A lone lysine stands out from a largely hydrophobic stretch of helix on our target, a glycolipid transfer protein domain-containing protein from Cryptophyceae.

The target sequence: MSAAFFPPVTEAWKKAQVKDGDVPCTAFLEAAEAFIPLFDRLGTVFSPVKSDVGGNVTKLKAAHAKNPTASLNKLILDEVAAGKTKDKTSASIALLWFKRAMQFIFSMLKKVSAGEDANKAAKSAYDETLSHYHGFLVKKSFQVALMAAPGSDSMLKALGNDKDQTMREMQEWVSAASPILDFIHEFLDKNNLDDKSKV

The starting design, an 86-residue minibinder: MIFIDFFKELIDNMSREEFEKEFLKQLNLLEKEIEKYKKKKKKSSDSKILKRLKKKLANLRLFVFILFFFFIQYLKKNRRFNRFFR

In silico complex, binder last:
Amino acid sequence: MSAAFFPPVTEAWKKAQVKDGDVPCTAFLEAAEAFIPLFDRLGTVFSPVKSDVGGNVTKLKAAHAKNPTASLNKLILDEVAAGKTKDKTSASIALLWFKRAMQFIFSMLKKVSAGEDANKAAKSAYDETLSHYHGFLVKKSFQVALMAAPGSDSMLKALGNDKDQTMREMQEWVSAASPILDFIHEFLDKNNLDDKSKV
Amino acid sequence: MIFIDFFKELIDNMSREEFEKEFLKQLNLLEKEIEKYKKKKKKSSDSKILKRLKKKLANLRLFVFILFFFFIQYLKKNRRFNRFFR
Repeated sequence: MSAAFFPPVTEAWKKAQVKDGDVPCTAFLEAAEAFIPLFDRLGTVFSPVKSDVGGNVTKLKAAHAKNPTASLNKLILDEVAAGKTKDKTSASIALLWFKRAMQFIFSMLKKVSAGEDANKAAKSAYDETLSHYHGFLVKKSFQVALMAAPGSDSMLKALGNDKDQTMREMQEWVSAASPILDFIHEFLDKNNLDDKSKV
Repeated sequence: MIFIDFFKELIDNMSREEFEKEFLKQLNLLEKEIEKYKKKKKKSSDSKILKRLKKKLANLRLFVFILFFFFIQYLKKNRRFNRFFR
């Protein structure tokens, strides 16, 4: 039996809600950091995913530290104005790949919270999100890795004491995260930052 | 030789095309093994057999992690591939 994962994470994501067309950056980074331990609950096969998502959050934190009062939007727009959105350490690239990883996880958890089997949910979530940005070898590697992901019972037991309560808590996170992820997606697209190139 | 040491030697001693071909071969073999034991687990109701099958599947999942770890190291060394989320 595990401590409930989602309730404190959901509260962090509620504090990061879009206000007047802006994402409050401090609250957003706190919400992102609060979510990362999900990958520990899901098992060691997710350690590379945790490392990748965490690395992008670290890059965003470094950019925010240089302008601590800026919204997330302003951090990105300043990079656009400076012509620095494609630098290796850019906040723009870090946000794009953070958002894409979160869209994959969001899709998977939304399906699981609706009762879909976790293995099928992970496969279909990958196919509709990240797979579009992966070349053949990366895609095959990811598909094989997903075969090692936990089933629904194992996942829910890792996230809380009661399966039905855990599913409701997961649904609450899905509701809190949806508008933030949609906003970031549209924001990146509007600013021509959603590079569709495959890796 | 340990599985880890085997892939370190491959990364150091193969062309890009040779490594990717061998890596894909290993992925396909691992995929088939996981499917095989998942199918056996679905068919079994004996608790002792299920425990042994779950242990075998756990070992295969560890091999998935190791293989993926070396893939990430290969991408970093060549700087031509991002991590699977980048």

That lysine is the target's Lys140. The binder's second and third helices lie against the surface around it, and the binder's C-terminal tail reaches toward the target's Trp97. Nothing here is measured: every structure and every effect on binding comes from a prediction model. Each variant makes replacements in the running best binder and is compared with it.

What does p.Phe85Leu do in the tail? Predicted affinity is about the same, so the starting design stays. Phe85 rests against the target's Val49, Asp52 and Phe142, while leucine finds no lasting partner. These contacts seem dispensable at this stage.

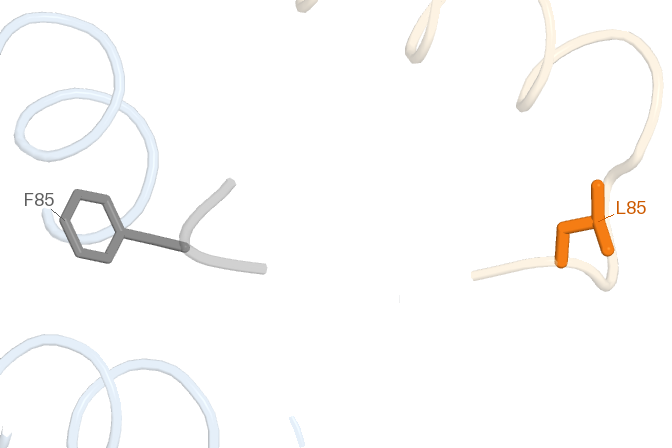
The p.Phe85Leu site has no target residue near enough to draw; close-ups show old side chains in gray, new ones in orange and target residues in blue. These views use one predicted model apiece and draw its polar contacts as dashes; the description keeps to bonds found in a majority of the models.

How does p.Leu27His/p.Val64Phe fare, on the second and third helices? It comes out far behind in the prediction. Leu27 lies against the target's Lys140, Ser141 and Val144, and Val64 against its Val144, Ala145 and Ala148. The variant cannot be placed reliably; a polar ring or added bulk may disrupt this close fit.

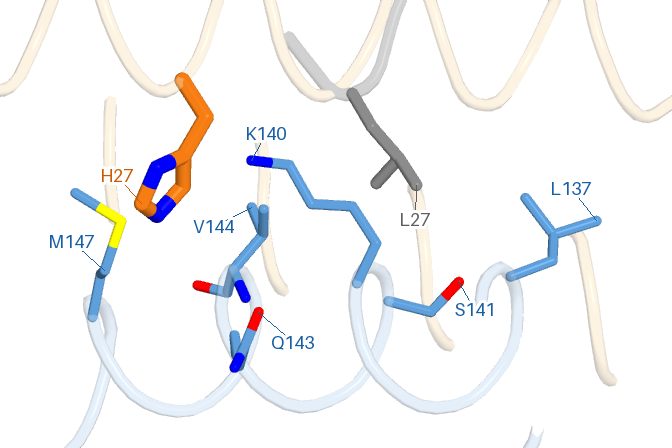
The p.Leu27His replacement beside target Lys140, Ser141 and Val144.

What about p.Leu27Arg/p.Glu31Gln/p.Phe68Pro/p.Phe71Leu, on the same helices? The modelled interaction gets much weaker, and its geometry becomes uncertain. Arginine brings positive charge near the target's Lys140, just as glutamine removes Glu31's salt bridge to it. Phe68 had covered the target's Pro48 and Ser141, and Phe71 its Leu137, Val138 and Ser141. Both rings go, and proline can break a helix, so there are several suspects.

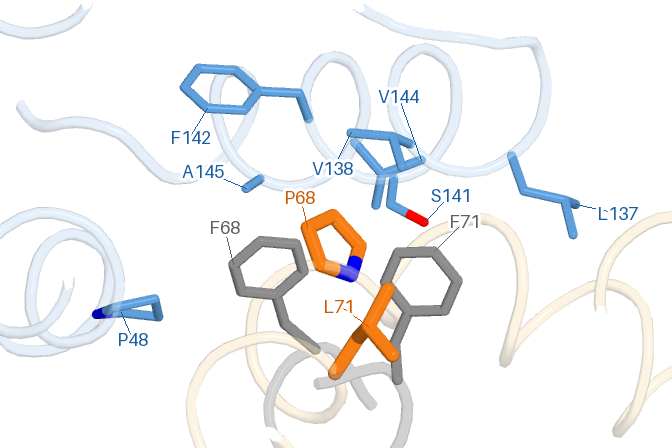
The p.Phe68Pro/p.Phe71Leu replacements near target Pro48, Leu137, Val138 and Ser141.

Now take p.Leu27Tyr/p.Arg61Phe/p.Asn82Phe/p.Phe84Met, spanning helices and tail: what happens? It is predicted to weaken binding greatly, leaving no trustworthy placement. Arg61 had touched the target's Ala148, Phe84's backbone had hydrogen-bonded to the target's His134, and Asn82 had no regular partner. Every variant lacking Leu27 falls far behind, which suggests a compact aliphatic residue belongs there, though none changes it alone.

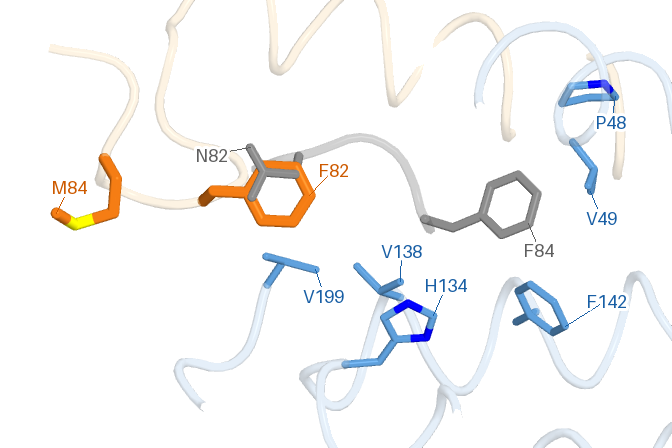
The p.Asn82Phe/p.Phe84Met replacements near target Pro48, His134 and Phe142.

Where does p.Arg61Lys/p.Ile72Tyr, on the third helix, leave us? It comes out ahead in the prediction and becomes the running best. Lysine keeps arginine's contact with the target's Ala148. Ile72 had no consistent partner, but tyrosine reaches the target's Pro48 and Ser51 and hydrogen-bonds to the serine. That is a plausible source of the gain, although this variant cannot separate the replacements.

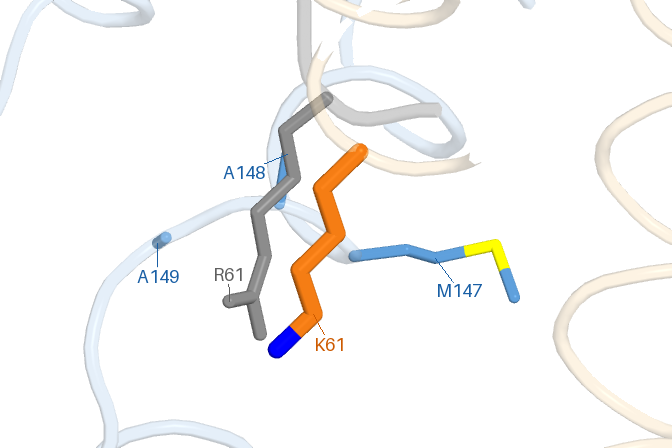
The p.Arg61Lys replacement beside target Met147, Ala148 and Ala149.

Does p.Glu35Asp, on the second helix, matter? Predicted affinity is lower. Glu35 leans on the target's Met147, which aspartate only grazes. The charge is unchanged, so the missing methylene probably costs useful reach.

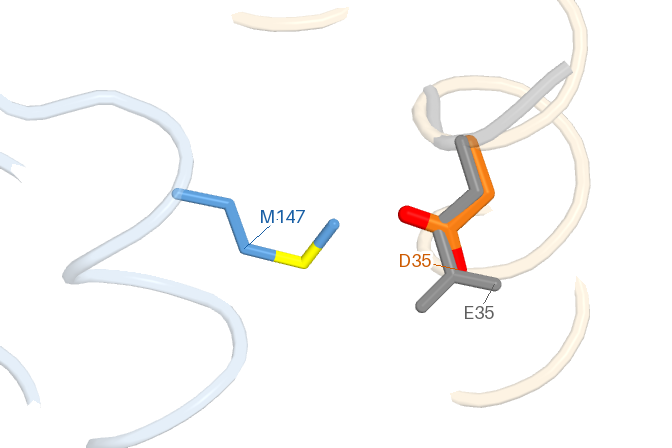
The p.Glu35Asp replacement beside target Met147.

What follows from p.Phe65Trp/p.Arg86Gln, in the third helix and tail? The modelled interaction gets weaker. Tryptophan keeps Phe65's contact with the target's Thr44 and adds a hydrogen bond to its backbone. Glutamine bonds to the target's Asn56, but gives up Arg86's contact with target Trp97 and salt bridge to target Asp195. The new hydrogen bonds apparently do not repay the losses.

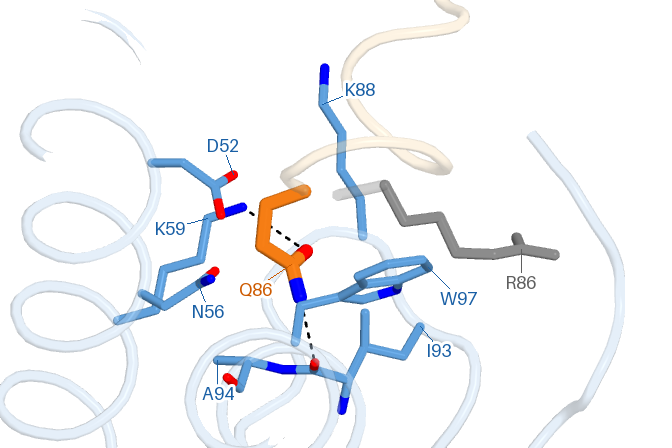
The p.Arg86Gln replacement near target Asn56 and Trp97.

And p.Leu24Tyr, on the second helix? This variant falls far behind in the prediction. Leu24 nestles among the target's Phe136, Leu137 and Lys140; with tyrosine, no convincing complex emerges. A long, rigid ring with a polar tip probably fits this spot poorly.

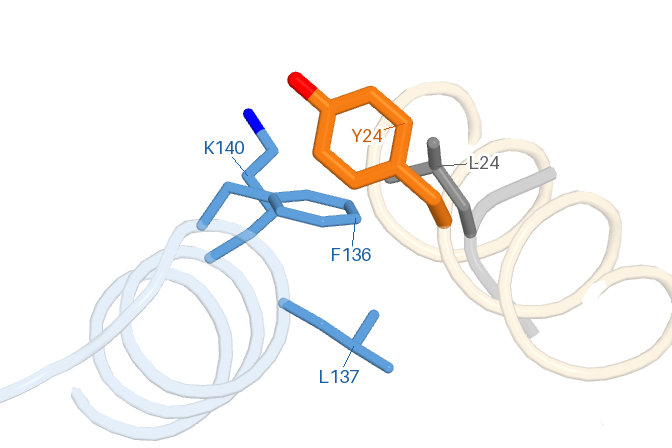
The p.Leu24Tyr replacement beside target Phe136, Leu137 and Lys140.

How does p.Glu31Asp/p.Phe68Tyr/p.Phe71Tyr/p.Phe84Tyr turn out? Predicted affinity is much lower, and the binding arrangement is in doubt. Aspartate may be too short for Glu31's salt bridge to the target's Lys140. The added hydroxyls may also be hard to accommodate: Phe68 sits among the target's Pro48, Ser141, Phe142 and Ala145, Phe71 by its Leu137 and Val138, and Phe84 by its Pro48. Individually conservative changes can evidently be costly together.

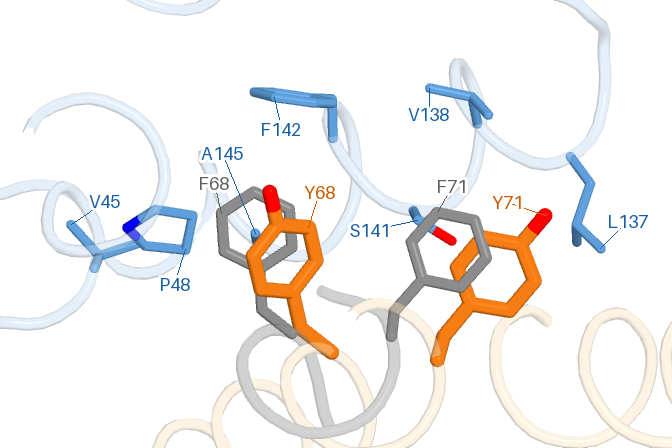
The p.Phe68Tyr/p.Phe71Tyr replacements near target Pro48, Val138, Ser141 and Phe142.

What comes of p.Ile34Leu/p.Val64Tyr/p.Arg83Asn/p.Phe85Asn, across helices and tail? The modelled interaction gets far weaker. Leu34 still meets the target's Met147, but the binder shifts. Tyr64 hydrogen-bonds to the target's Ser141 while losing valine's contacts with target Val144 and Ala148, and Phe68 slips off the target's Ser141 and Phe142. In the tail, residue 83 moves from target Asp52 to Trp97, and Asn85 keeps none of phenylalanine's contacts. Bulk at 64 may be forcing the shift, consistent with the earlier phenylalanine there.

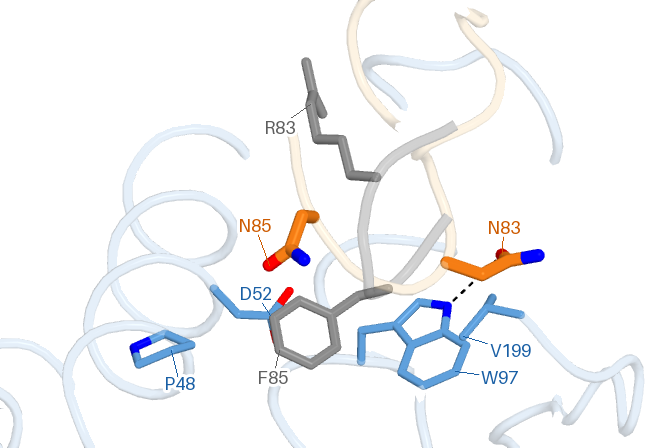
The p.Arg83Asn/p.Phe85Asn replacements near target Pro48, Asp52 and Trp97.

What does p.Glu31Leu do on its own? It is predicted to weaken binding sharply, with no dependable docking. Glu31 pairs with the target's Lys140 and touches its Met147. Leucine could offer nonpolar contact but cannot form a salt bridge. Together with the glutamine and aspartate variants, this suggests that both charge and length matter.

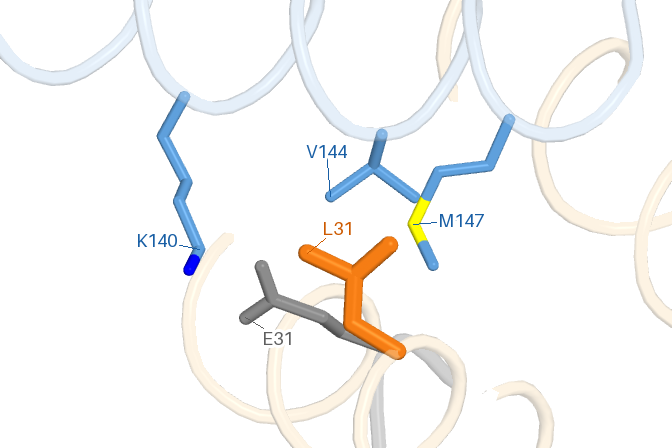
The p.Glu31Leu replacement among target Lys140, Val144 and Met147.

Back on the third helix, what is the effect of p.Tyr72Leu? It comes out behind in the prediction. Leucine still touches the target's Pro48 but loses both the contact and the hydrogen bond with its Ser51. Tyrosine's reach and hydroxyl therefore appear useful, which supports its part in the earlier gain.

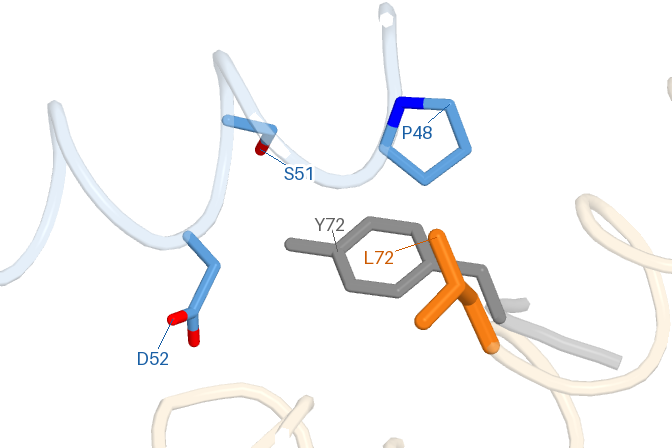
The p.Tyr72Leu replacement near target Pro48, Ser51 and Asp52.

How about p.Phe81Gln, in the tail? Predicted affinity is higher, and this becomes the running best. Phe81 only brushes the target's Val199, and glutamine has no persistent partner, so the contacts do not explain the gain.

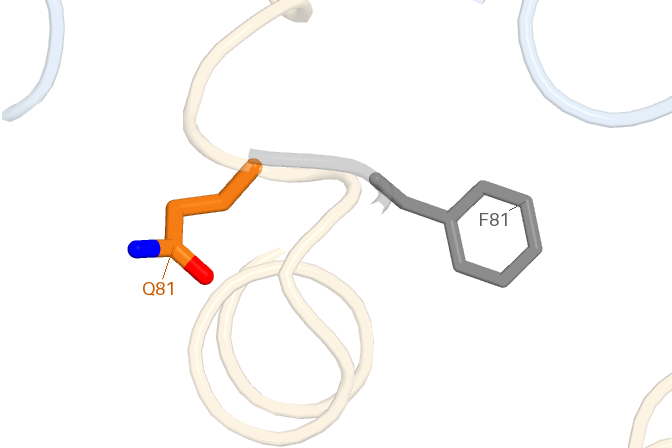
The p.Phe81Gln site, with no target residue near enough to draw.

What happens with p.Phe65Thr/p.Arg83Phe/p.Phe84Met/p.Phe85Ser? The modelled interaction gets stronger, and all four replacements carry forward. Thr65 keeps the third helix against the target's Thr44 and Val45, while the tail rearranges. Residue 83 leaves the target's Trp97 to cover its Pro48 and Val138, with backbone hydrogen bonds to its Asp52 and His134. Met84 gives up phenylalanine's His134 bond and settles among the target's Val49, Asp52, Trp97, Ala101 and Leu130, largely where Phe85 was. Ser85 makes only glancing contact, and Asn82 gains a hydrogen bond to the target's Asp52. The tail's hydrophobic anchors seem to have moved one position along, though no single replacement can take the credit.

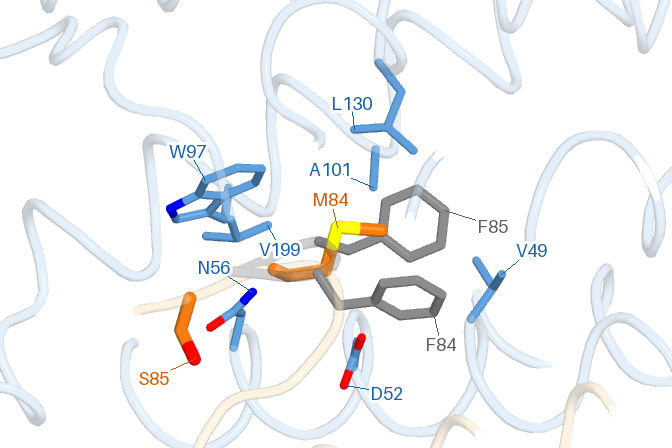
The p.Phe84Met/p.Phe85Ser replacements near target Val49, Trp97, Ala101 and Leu130.

Does p.Ile34Leu/p.Lys42Ser, on the second helix, change anything? The prediction is about level, and the running best stays. Either aliphatic residue at 34 meets the target's Met147, and neither residue at 42 engages the target. Elsewhere, Tyr72 gains a bond to target Ser51 while Glu35 loses touch with target Met147. Leu34 thus looks an unlikely cause of the earlier setback that included it.

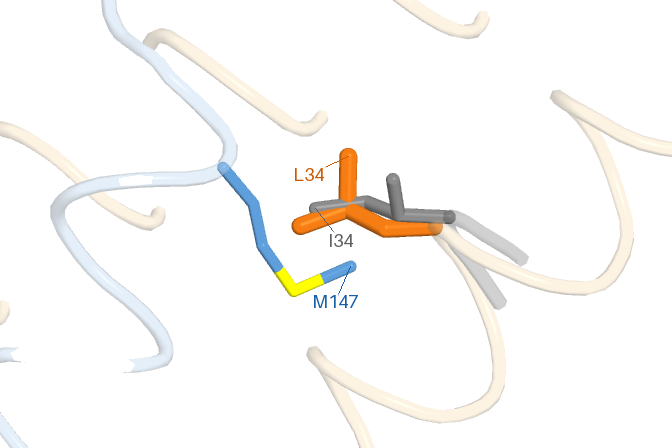
The p.Ile34Leu replacement beside target Met147.

What of p.Lys38Phe, on that same helix? Predicted affinity is far lower, and the binder's position becomes unclear. Lys38 hydrogen-bonds to the backbone of the target's Met147 in the starting design, but has no stable partner in the running best. The contacts offer no explanation for so large a loss.

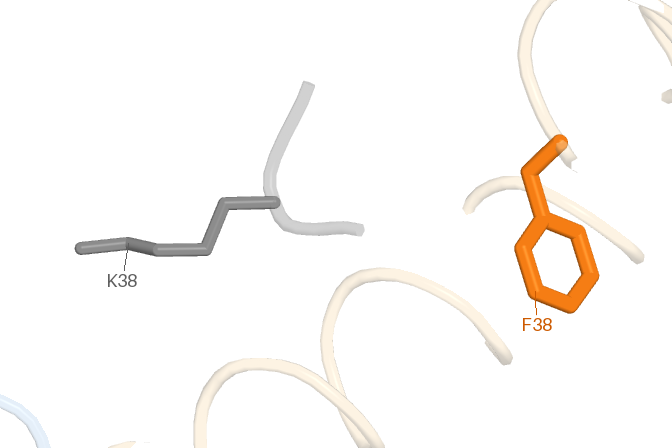
The p.Lys38Phe site, with no target residue near enough to draw.

And how does p.Phe23His/p.Arg86Asn fare, in the second helix and tail? It comes out well behind in the prediction, without a credible placement. Phe23 only skims the target's Leu137 and Ser141, and Arg86 its Val199. Such light contacts hardly account for the result; Phe23 might instead support the binder's own fold.

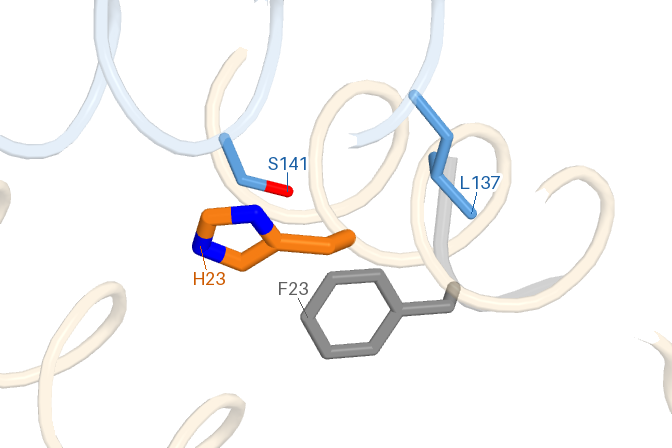
The p.Phe23His replacement near target Leu137 and Ser141.

The best design overall carries p.Arg61Lys/p.Phe65Thr/p.Ile72Tyr/p.Phe81Gln/p.Arg83Phe/p.Phe84Met/p.Phe85Ser. It comes out far ahead of the start in the prediction, with a confidently modelled interface.

Its sequence: MIFIDFFKELIDNMSREEFEKEFLKQLNLLEKEIEKYKKKKKKSSDSKILKRLKKKLANLKLFVTILFFFFYQYLKKNRRQNFMSR

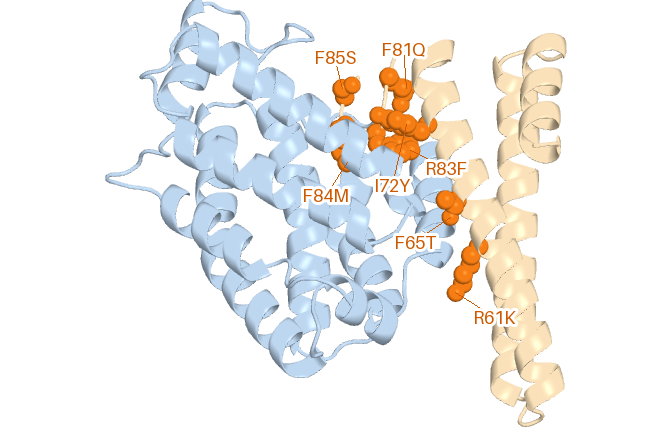
The final complex, with the target pale blue, the binder pale orange and side chains that differ from the start as orange spheres.

So what does this target want? The predictions favor glutamate at binder position 31 to pair with the target's Lys140, with leucines at 24 and 27 alongside. Near the target's Met147, they favor glutamate over aspartate at 35 and accept isoleucine or leucine at 34. On the binder's third helix, they favor a small valine at 64, phenylalanines at 68 and 71 over the target's Pro48 and Leu137 respectively, and tyrosine at 72 within reach of target Ser51 or Asp52. In the tail, they favor polar glutamine at 81, with Phe83 and Met84 as hydrophobic anchors toward the target's Val138 and Trp97.

The predictions argue against losing the charge at binder position 31 and against aromatic residues at 24 or 38. Less certainly, since these changes came only in combination, they discourage replacing Phe23 or Leu27, enlarging Val64, and altering Phe68 or Phe71.